Q: The target is a nitroreductase family deazaflavin-dependent oxidoreductase from a Chloroflexota bacterium.

Target sequence: MALAGDLEAVLREARELDLTTTGRVTGGPHTVELWFAYQDGHVYFLSGVSSQGRPTDWYRNLRARPSASLRVKDRDIAVEATPFDAPEAADAFVMGLFRRKYGARTVNTWYRGSPHFPVRLRVVG

Starting nanobody, numbered sequentially along the chain: QVQLVESGGGLVQVGGSLRLSCVVSGSVPIIYSMGWYRQAPGKRREMVADISSPPAIEYAGSVKGRFTISRDNAKKTSYLQMNNVKPEDTGVYYCRLNSRGGYWGQGTQVTVSS

This is the structural model for those sequences.
Amino acid sequence: MALAGDLEAVLREARELDLTTTGRVTGGPHTVELWFAYQDGHVYFLSGVSSQGRPTDWYRNLRARPSASLRVKDRDIAVEATPFDAPEAADAFVMGLFRRKYGARTVNTWYRGSPHFPVRLRVVG
Amino acid sequence: QVQLVESGGGLVQVGGSLRLSCVVSGSVPIIYSMGWYRQAPGKRREMVADISSPPAIEYAGSVKGRFTISRDNAKKTSYLQMNNVKPEDTGVYYCRLNSRGGYWGQGTQVTVSS
Repeated sequence: MALAGDLEAVLREARELDLTTTGRVTGGPHTVELWFAYQDGHVYFLSGVSSQGRPTDWYRNLRARPSASLRVKDRDIAVEATPFDAPEAADAFVMGLFRRKYGARTVNTWYRGSPHFPVRLRVVG
Repeated sequence: QVQLVESGGGLVQVGGSLRLSCVVSGSVPIIYSMGWYRQAPGKRREMVADISSPPAIEYAGSVKGRFTISRDNAKKTSYLQMNNVKPEDTGVYYCRLNSRGGYWGQGTQVTVSS
């Protein structure tokens, strides 16, 4: 079943969203503003590393607890982190989505040579 | 050799604003992320704000909505805009760079007076 048309339009048009994960230590909400891409009922992120050289807190939270929520233009959306069908192709796939959305020059400038980790979330409601 | 130099610290009134800068000098191959940390007397150094590459910005709960981190990759500089400061924001502020290794600056003192 496809998402409601107005929700898909919002996800395709928005430049950024807020992701709220559950803190793996605190148990409380942790909200971060992220670039994202949307395709076919899924939201995609590229996680970088923190200034400490470790995966970001939101990435580590999702690995500990895959249920999360998004806020996009005053819409709240439930999501669940899920593995990619083809993990070896995931980075190139998400990078391609980001390059089309944000521009190849911008994306190459930010990501070239930097560690990054693709993330897929299924929209559940 | 890589050096981080913080500037912009000083005395600020409660409710006021202050902008900190952290300039990276020397030859670094790639900047992955930059962050701001603070240490109050008798406390551990704590993360205040972090900006990664790919861009994701994370804040400590106590500063969210009041502080803004940004960076200028061309100038190899990170900024921390501190608005509506409170007495608990007093401390030494350090920037940190992750670039195939971790680097710290010397710190800049911020003192919030009532």

A: Every structure and outcome here is a computed prediction rather than a laboratory measurement.

Q: What happens when the binder takes Ser53Phe in CDR2 and Arg96Lys in CDR3?

A: Predicted affinity decreases relative to the starting design. There, Ser53 rests against the target's Trp110, while Arg96 hydrogen-bonds to the backbone of target Ser51 and lies against Ser51 and Gln52. The mutant cannot be placed reliably, so contacts do not explain the loss.

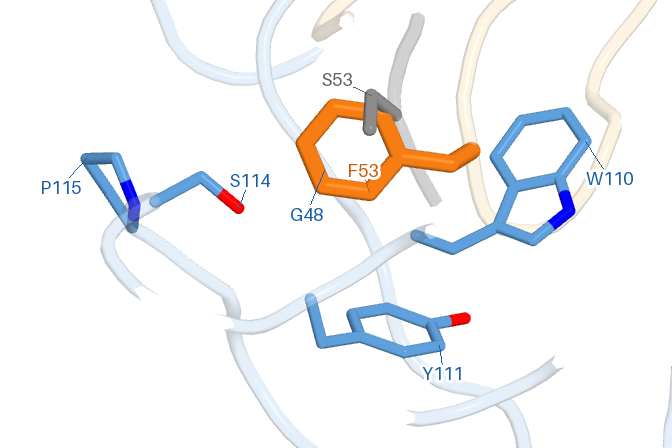
Ser53Phe near target Trp110, Tyr111 and Ser114, with the old side chain gray, the new one orange and target residues blue. Here and below, any dashes link polar atoms that lie close in one sampled model; the discussion ignores those that don't recur across predictions.

Q: How about Ser33Gln in CDR1 with Glu58Gly in CDR2?

A: Predicted binding is much weaker, with no dependable placement. Binder Ser33 hydrogen-bonds to the target's loop backbone at Val49, Ser50 and Ser51, a close approach that may leave little room for glutamine. Binder Glu58 lies against target Val32 and Asp57 and hydrogen-bonds to the Trp58 backbone, and glycine has no side chain to offer there. Either substitution could be responsible.

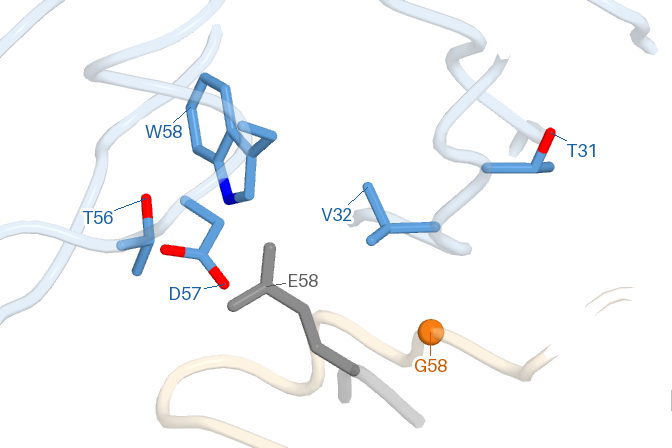
Glu58Gly near target Val32, Asp57 and Trp58.

Q: And Glu58Asn together with Leu97Ser in CDR3?

A: This mutant comes out far behind in the prediction, and its position is uncertain. Asparagine removes a negative charge from beside the target's Asp57, which sounds helpful, but it may be too short to reach the Trp58 backbone. Binder Leu97 only grazes target Ser51, so any harm from serine could be indirect.

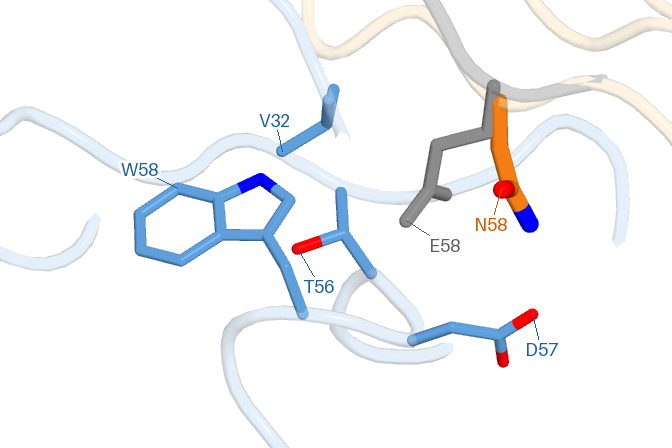
Glu58Asn overlaid on the earlier pose, near target Val32, Asp57 and Trp58.

Q: What do Tyr32Lys in CDR1 and Arg96Asn do?

A: They are expected to reduce affinity sharply. The binder's Tyr32 lies against target Val49 and the stretch from Gly113 to Pro115, and a flexible, charged lysine is a poor imitation of that flat ring. Asparagine may fall short of the target's Ser51 backbone, which Arg96 reaches. Without a trustworthy pose, both explanations remain inferences.

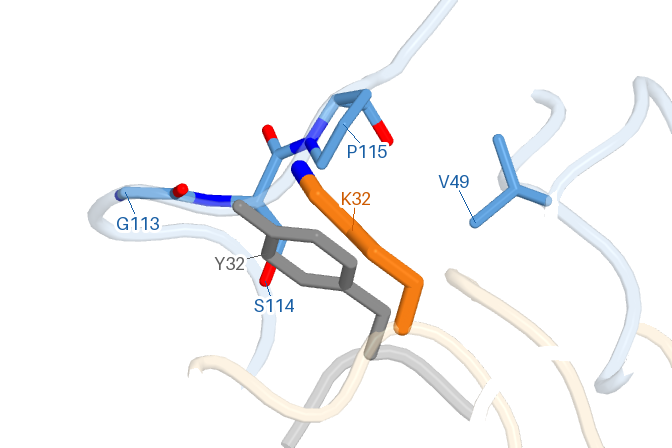
Tyr32Lys overlaid on the earlier pose, near target Val49, Ser114 and Pro115.

Q: Suppose CDR1 takes Ser33Leu and Gly35Thr.

A: Predicted affinity decreases greatly, and no clear binding mode emerges. Leucine lacks the hydroxyl with which the binder's Ser33 can engage the target's loop backbone. Binder Gly35 just brushes target Ser51, so threonine adds bulk beside the same loop. Crowding there is a plausible cause.

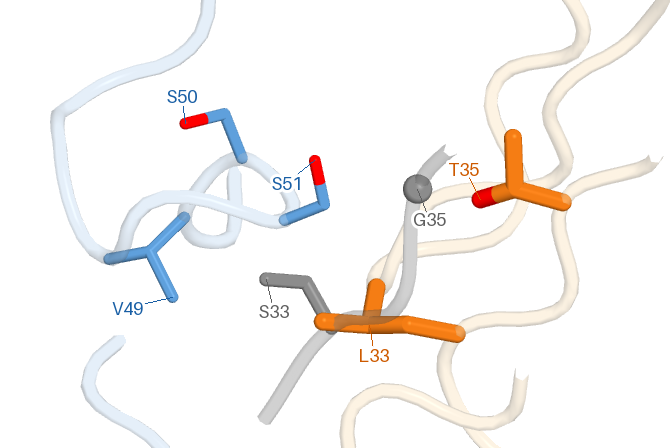
Ser33Leu and Gly35Thr near target Val49, Ser50 and Ser51.

Q: What about Ser33Lys with Pro54Met in CDR2?

A: The pair falls far behind the running best in the prediction. Lysine can donate hydrogen bonds, but from much farther out than serine. Binder Pro54 sits against target Tyr111, and methionine gives up the ring that restrains the CDR2 backbone. The mutant's placement is too doubtful to show which matters.

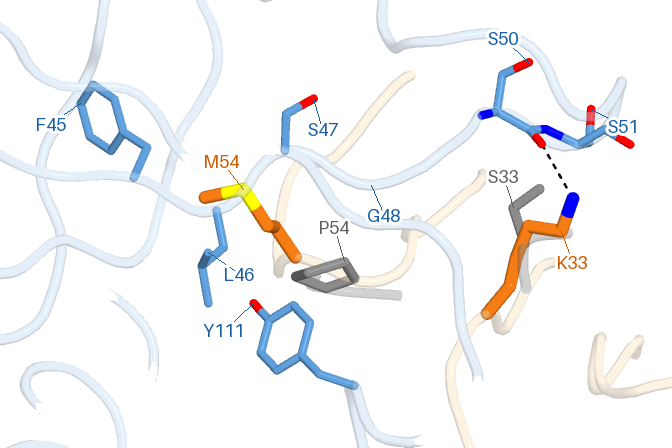
Pro54Met and Ser33Lys near target Ser50, Ser51 and Tyr111.

Q: How does Met34Phe in CDR1 fare alongside Glu58Arg?

A: Much weaker binding is predicted, without a settled pose. Arginine might be expected to pair with the target's Asp57, yet it cannot accept hydrogen bonds as glutamate does. Binder Met34 hardly meets target Ser51, and this position usually faces a nanobody's core, where phenylalanine could be disruptive. The charge reversal therefore cannot be judged alone.

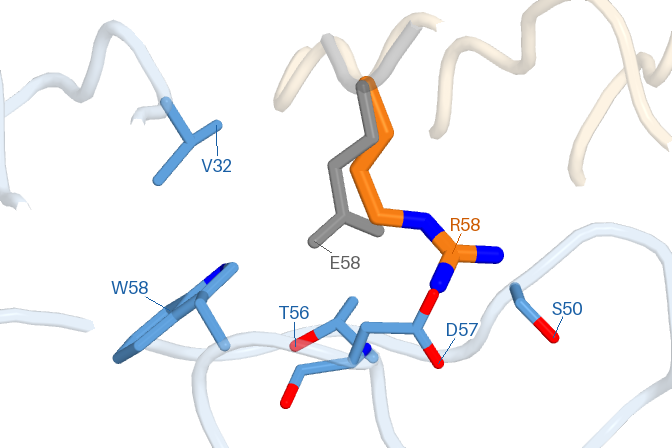
Glu58Arg overlaid on the earlier pose, near target Val32, Asp57 and Trp58.

Q: What follows from Ser33Arg plus Ala56Pro in CDR2?

A: A large decrease in predicted affinity follows, and the binder's location is unresolved. Arginine, like glutamine, leucine and lysine, is much larger than Ser33, suggesting a tight fit against the target loop, although each comes with another substitution. Binder Ala56 lightly touches target Val32, Glu33, Leu34 and Trp58, and proline could bend CDR2 there.

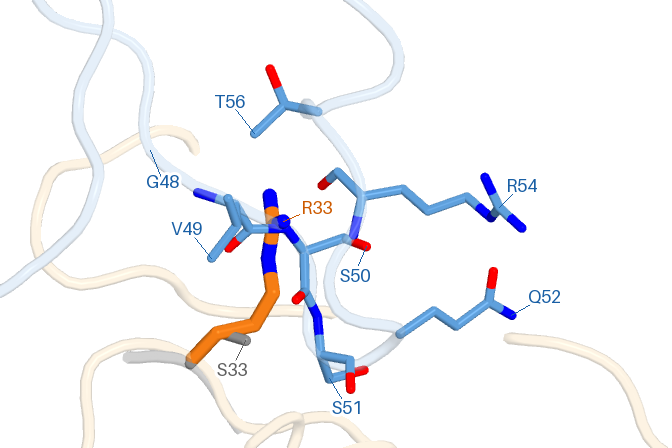
Ser33Arg overlaid on the earlier pose, near target Val49, Ser50 and Ser51.

Q: And Pro55Leu in CDR2 with Arg96His?

A: These are expected to reduce affinity substantially. The binder's Pro55 nestles against target Trp35 and Trp110, as proline often does against aromatic rings. Leucine keeps the hydrophobic character but loses the rigidity, and histidine may lack the reach for the target's Ser51 backbone. No credible pose is available to check either idea.

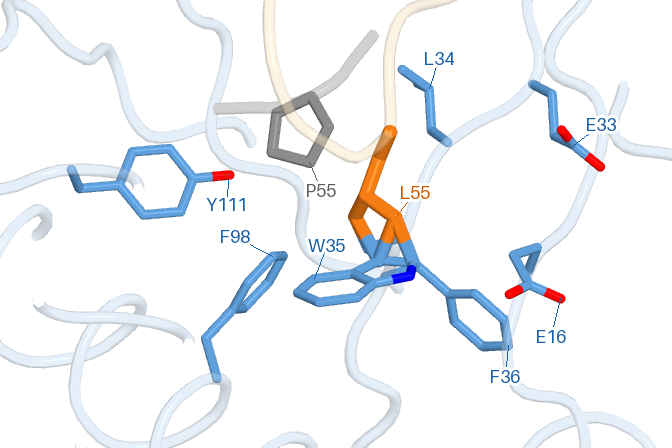
Pro55Leu near target Leu34, Trp35 and Tyr111.

Q: What is the effect of Ser52Gly in CDR2 and Gly102Ser in CDR3?

A: Predicted binding is weaker, and the mutant's orientation is unclear. Binder Ser52 only skims target Val49 and Thr56, and Gly102 has no lasting contact with the target. Direct contacts explain little, though moving glycines can alter a loop's flexibility.

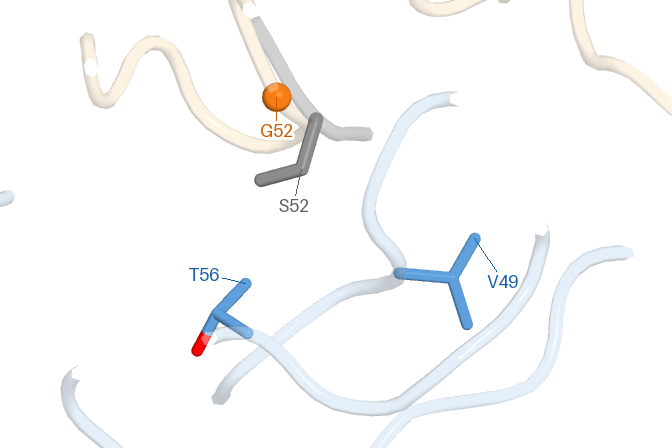
Ser52Gly near target Val49 and Thr56.

Q: What about Ile31Lys in CDR1 combined with Ser53Phe?

A: Predicted affinity increases greatly, and this mutant becomes the running best. Binder Ile31 makes no persistent contact, whereas Lys31 hydrogen-bonds to the backbone of target Thr109 and Arg112. These lie at the end of a helix, where exposed carbonyls typically suit a positive side chain.

Binder Phe53 keeps serine's contact with target Trp110, also lies against Ser114, and forms a backbone-to-backbone hydrogen bond with Val49. Meanwhile, binder Tyr32 loses contact with target Ser114 and Pro115, and binder Pro55 with target Trp35. The new contacts seem to outweigh these losses, but neither substitution earns the credit alone.

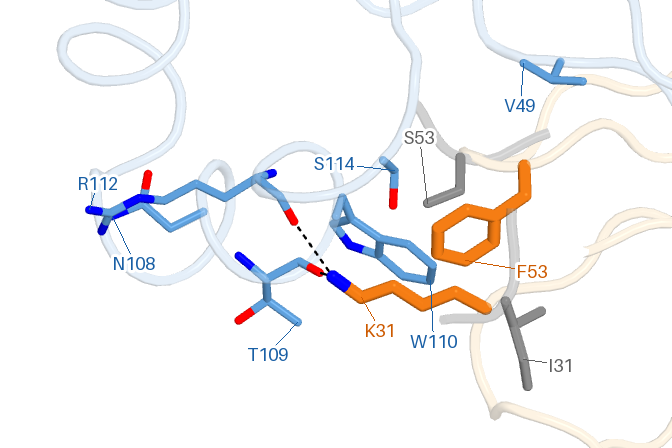
Ser53Phe and Ile31Lys near target Val49, Thr109, Trp110, Arg112 and Ser114.

Q: On that background, what do Met34Ile and Arg96Lys do?

A: The mutant comes out ahead in the prediction and is the new running best. Binder Ile34, like methionine, scarcely touches target Ser51. Lys96 keeps the hydrogen bond to the Ser51 backbone but gives up arginine's packing against Ser51 and Gln52, and a contact between binder Pro54 and target Trp110 also disappears.

The contacts do not account for the gain. Ser53Phe and Arg96Lys together lower predicted affinity in the starting design, so their value appears to depend on the surrounding sequence.

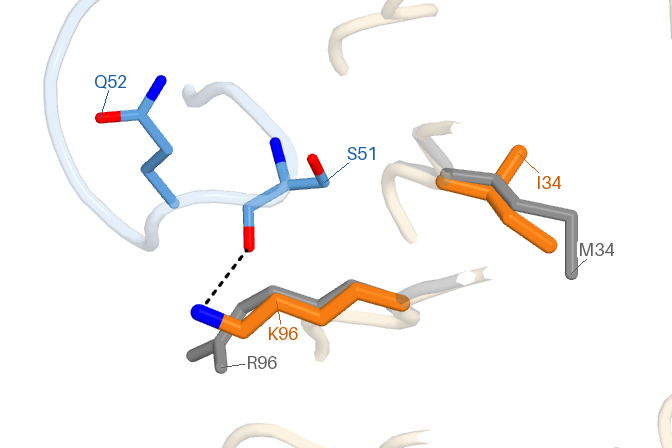
Arg96Lys and Met34Ile near target Ser51 and Gln52.

Q: How do Phe53Tyr and Lys96Arg compare with that?

A: Predicted binding is far weaker. Binder Tyr53 keeps phenylalanine's contacts and adds hydrogen bonds to the backbone of target Thr109 and Trp110. Arg96 retains the Ser51 backbone bond and regains contact with Gln52. Binder Ser33 and the framework's Tyr37 also gain hydrogen bonds, to the target's Val49 backbone and Gln52 respectively. These additions leave the loss unexplained, and show that more hydrogen bonds need not mean higher predicted affinity.

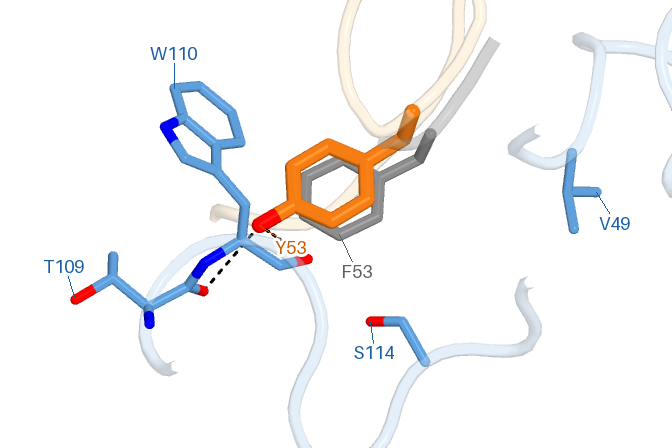
Phe53Tyr near target Val49, Thr109, Trp110 and Ser114.

Q: What if Phe53Tyr is paired with Pro54Glu?

A: Predicted affinity decreases steeply from the running best, and the pose is unreliable. Tyrosine adds a hydroxyl to the ring that lies against target Trp110 and Ser114. Glutamate puts a flexible, charged side chain where binder Pro54 meets target Tyr111. Both Tyr53 mutants trail, which casts suspicion on the hydroxyl without isolating it.

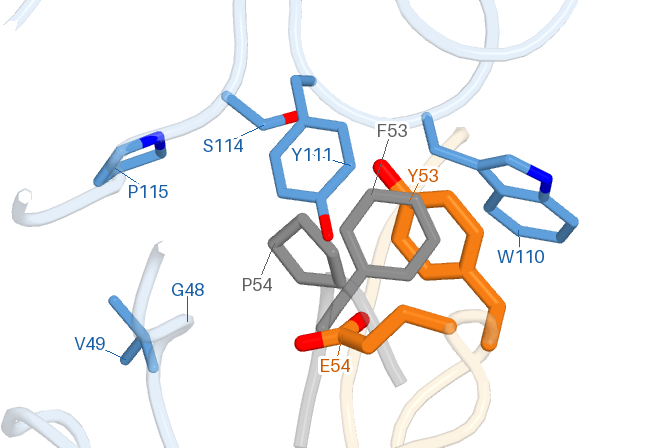
Phe53Tyr and Pro54Glu overlaid on the earlier pose, near target Trp110, Tyr111 and Ser114.

Q: And Asp50Asn in CDR2 with Glu58Tyr?

A: The pair is expected to reduce affinity greatly, and no convincing complex emerges. Binder Asp50 lies against target Ser50 and Ser51, hydrogen-bonding to both the side chain and backbone of Ser51. Asparagine is similar in shape but a weaker acceptor. In the running best, binder Glu58 hydrogen-bonds to target His30 and the backbone of Asp57 and Trp58, an arrangement that bulky tyrosine may not reproduce. Losing either carboxylate could be costly.

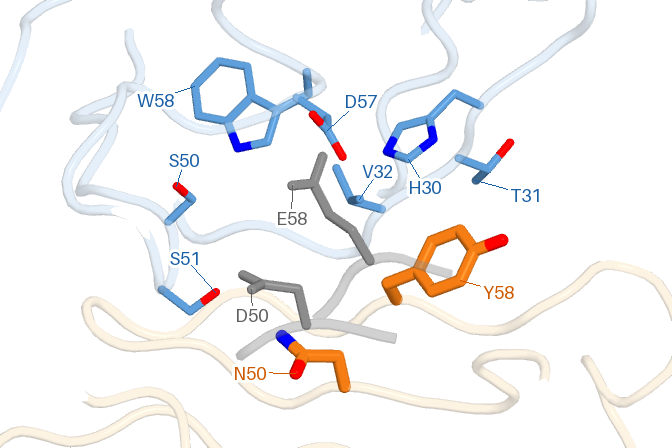
Glu58Tyr and Asp50Asn near target His30, Ser50, Ser51, Asp57 and Trp58.

Q: What happens with Phe53Gly and Lys96Arg?

A: This mutant comes out far behind in the prediction. Binder Gly53 merely brushes target Trp110, losing the Ser114 contact and the backbone bond to Val49. Arg96 keeps its Ser51 backbone bond and again lies against Ser51 and Gln52.

Binder Pro54 shifts from target Tyr111 to Trp35 and Trp110, while binder Ser33 trades its backbone partners Ser50 and Ser51 for Val49. The ring may help hold the binder in register, though the return of arginine could also contribute.

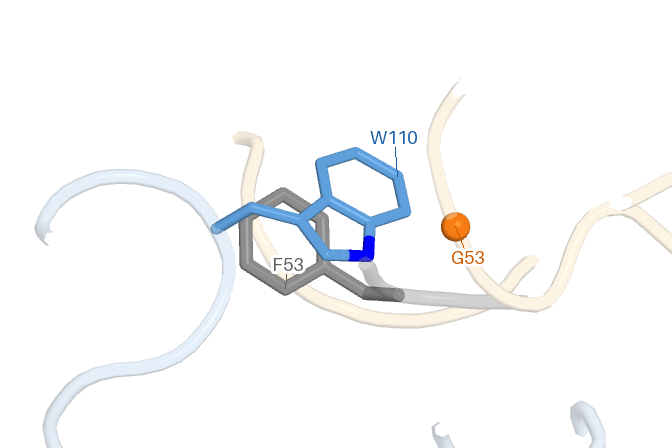
Phe53Gly near target Trp110, with the earlier binder overlaid on the new pose.

Q: Which design is best overall?

A: It is the one carrying Ile31Lys, Met34Ile, Ser53Phe and Arg96Lys. Its predicted binding is far stronger than that of the starting design, and its interface is modelled with confidence.

Final sequence: QVQLVESGGGLVQVGGSLRLSCVVSGSVPIKYSIGWYRQAPGKRREMVADISFPPAIEYAGSVKGRFTISRDNAKKTSYLQMNNVKPEDTGVYYCKLNSRGGYWGQGTQVTVSS

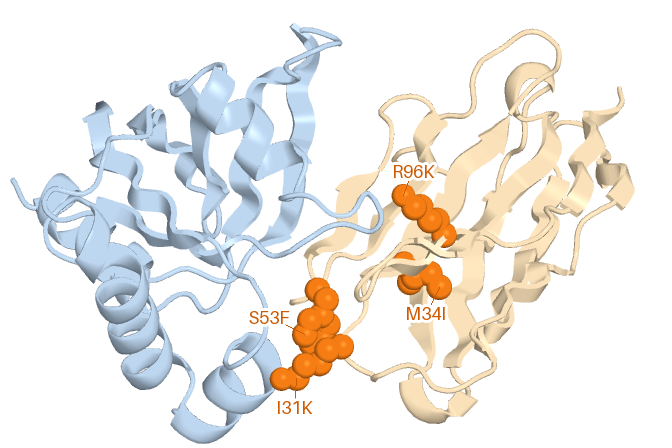
The whole final complex, with the target pale blue, the binder pale orange and side chains that differ from the start as orange spheres.

Q: What does this target want from a binder?

A: The predictions favor polar partners for the target's loop around Ser50 and Ser51: a small Ser33, an acidic Asp50, and Tyr37 and Lys96 within hydrogen-bonding reach, with Asn98 alongside. Around target Trp110 and Tyr111, they favor the nonpolar rings of binder Phe53, Pro54 and Pro55, with Lys31 reaching the target's Arg112 backbone.

Binder Glu58 is favored despite the like charge of target Asp57, probably because it bonds to His30 and the nearby backbone. The framework's Lys64 adds a bond to the target's Thr31 backbone, and binder Ile34 is retained without a clear interface role.

The predictions disfavor larger side chains at binder position 33, tyrosine or glycine at 53, short side chains at 96, and giving up the CDR2 prolines or carboxylates. Because every mutant pairs two substitutions, these preferences are firmer for the combinations than for any single residue.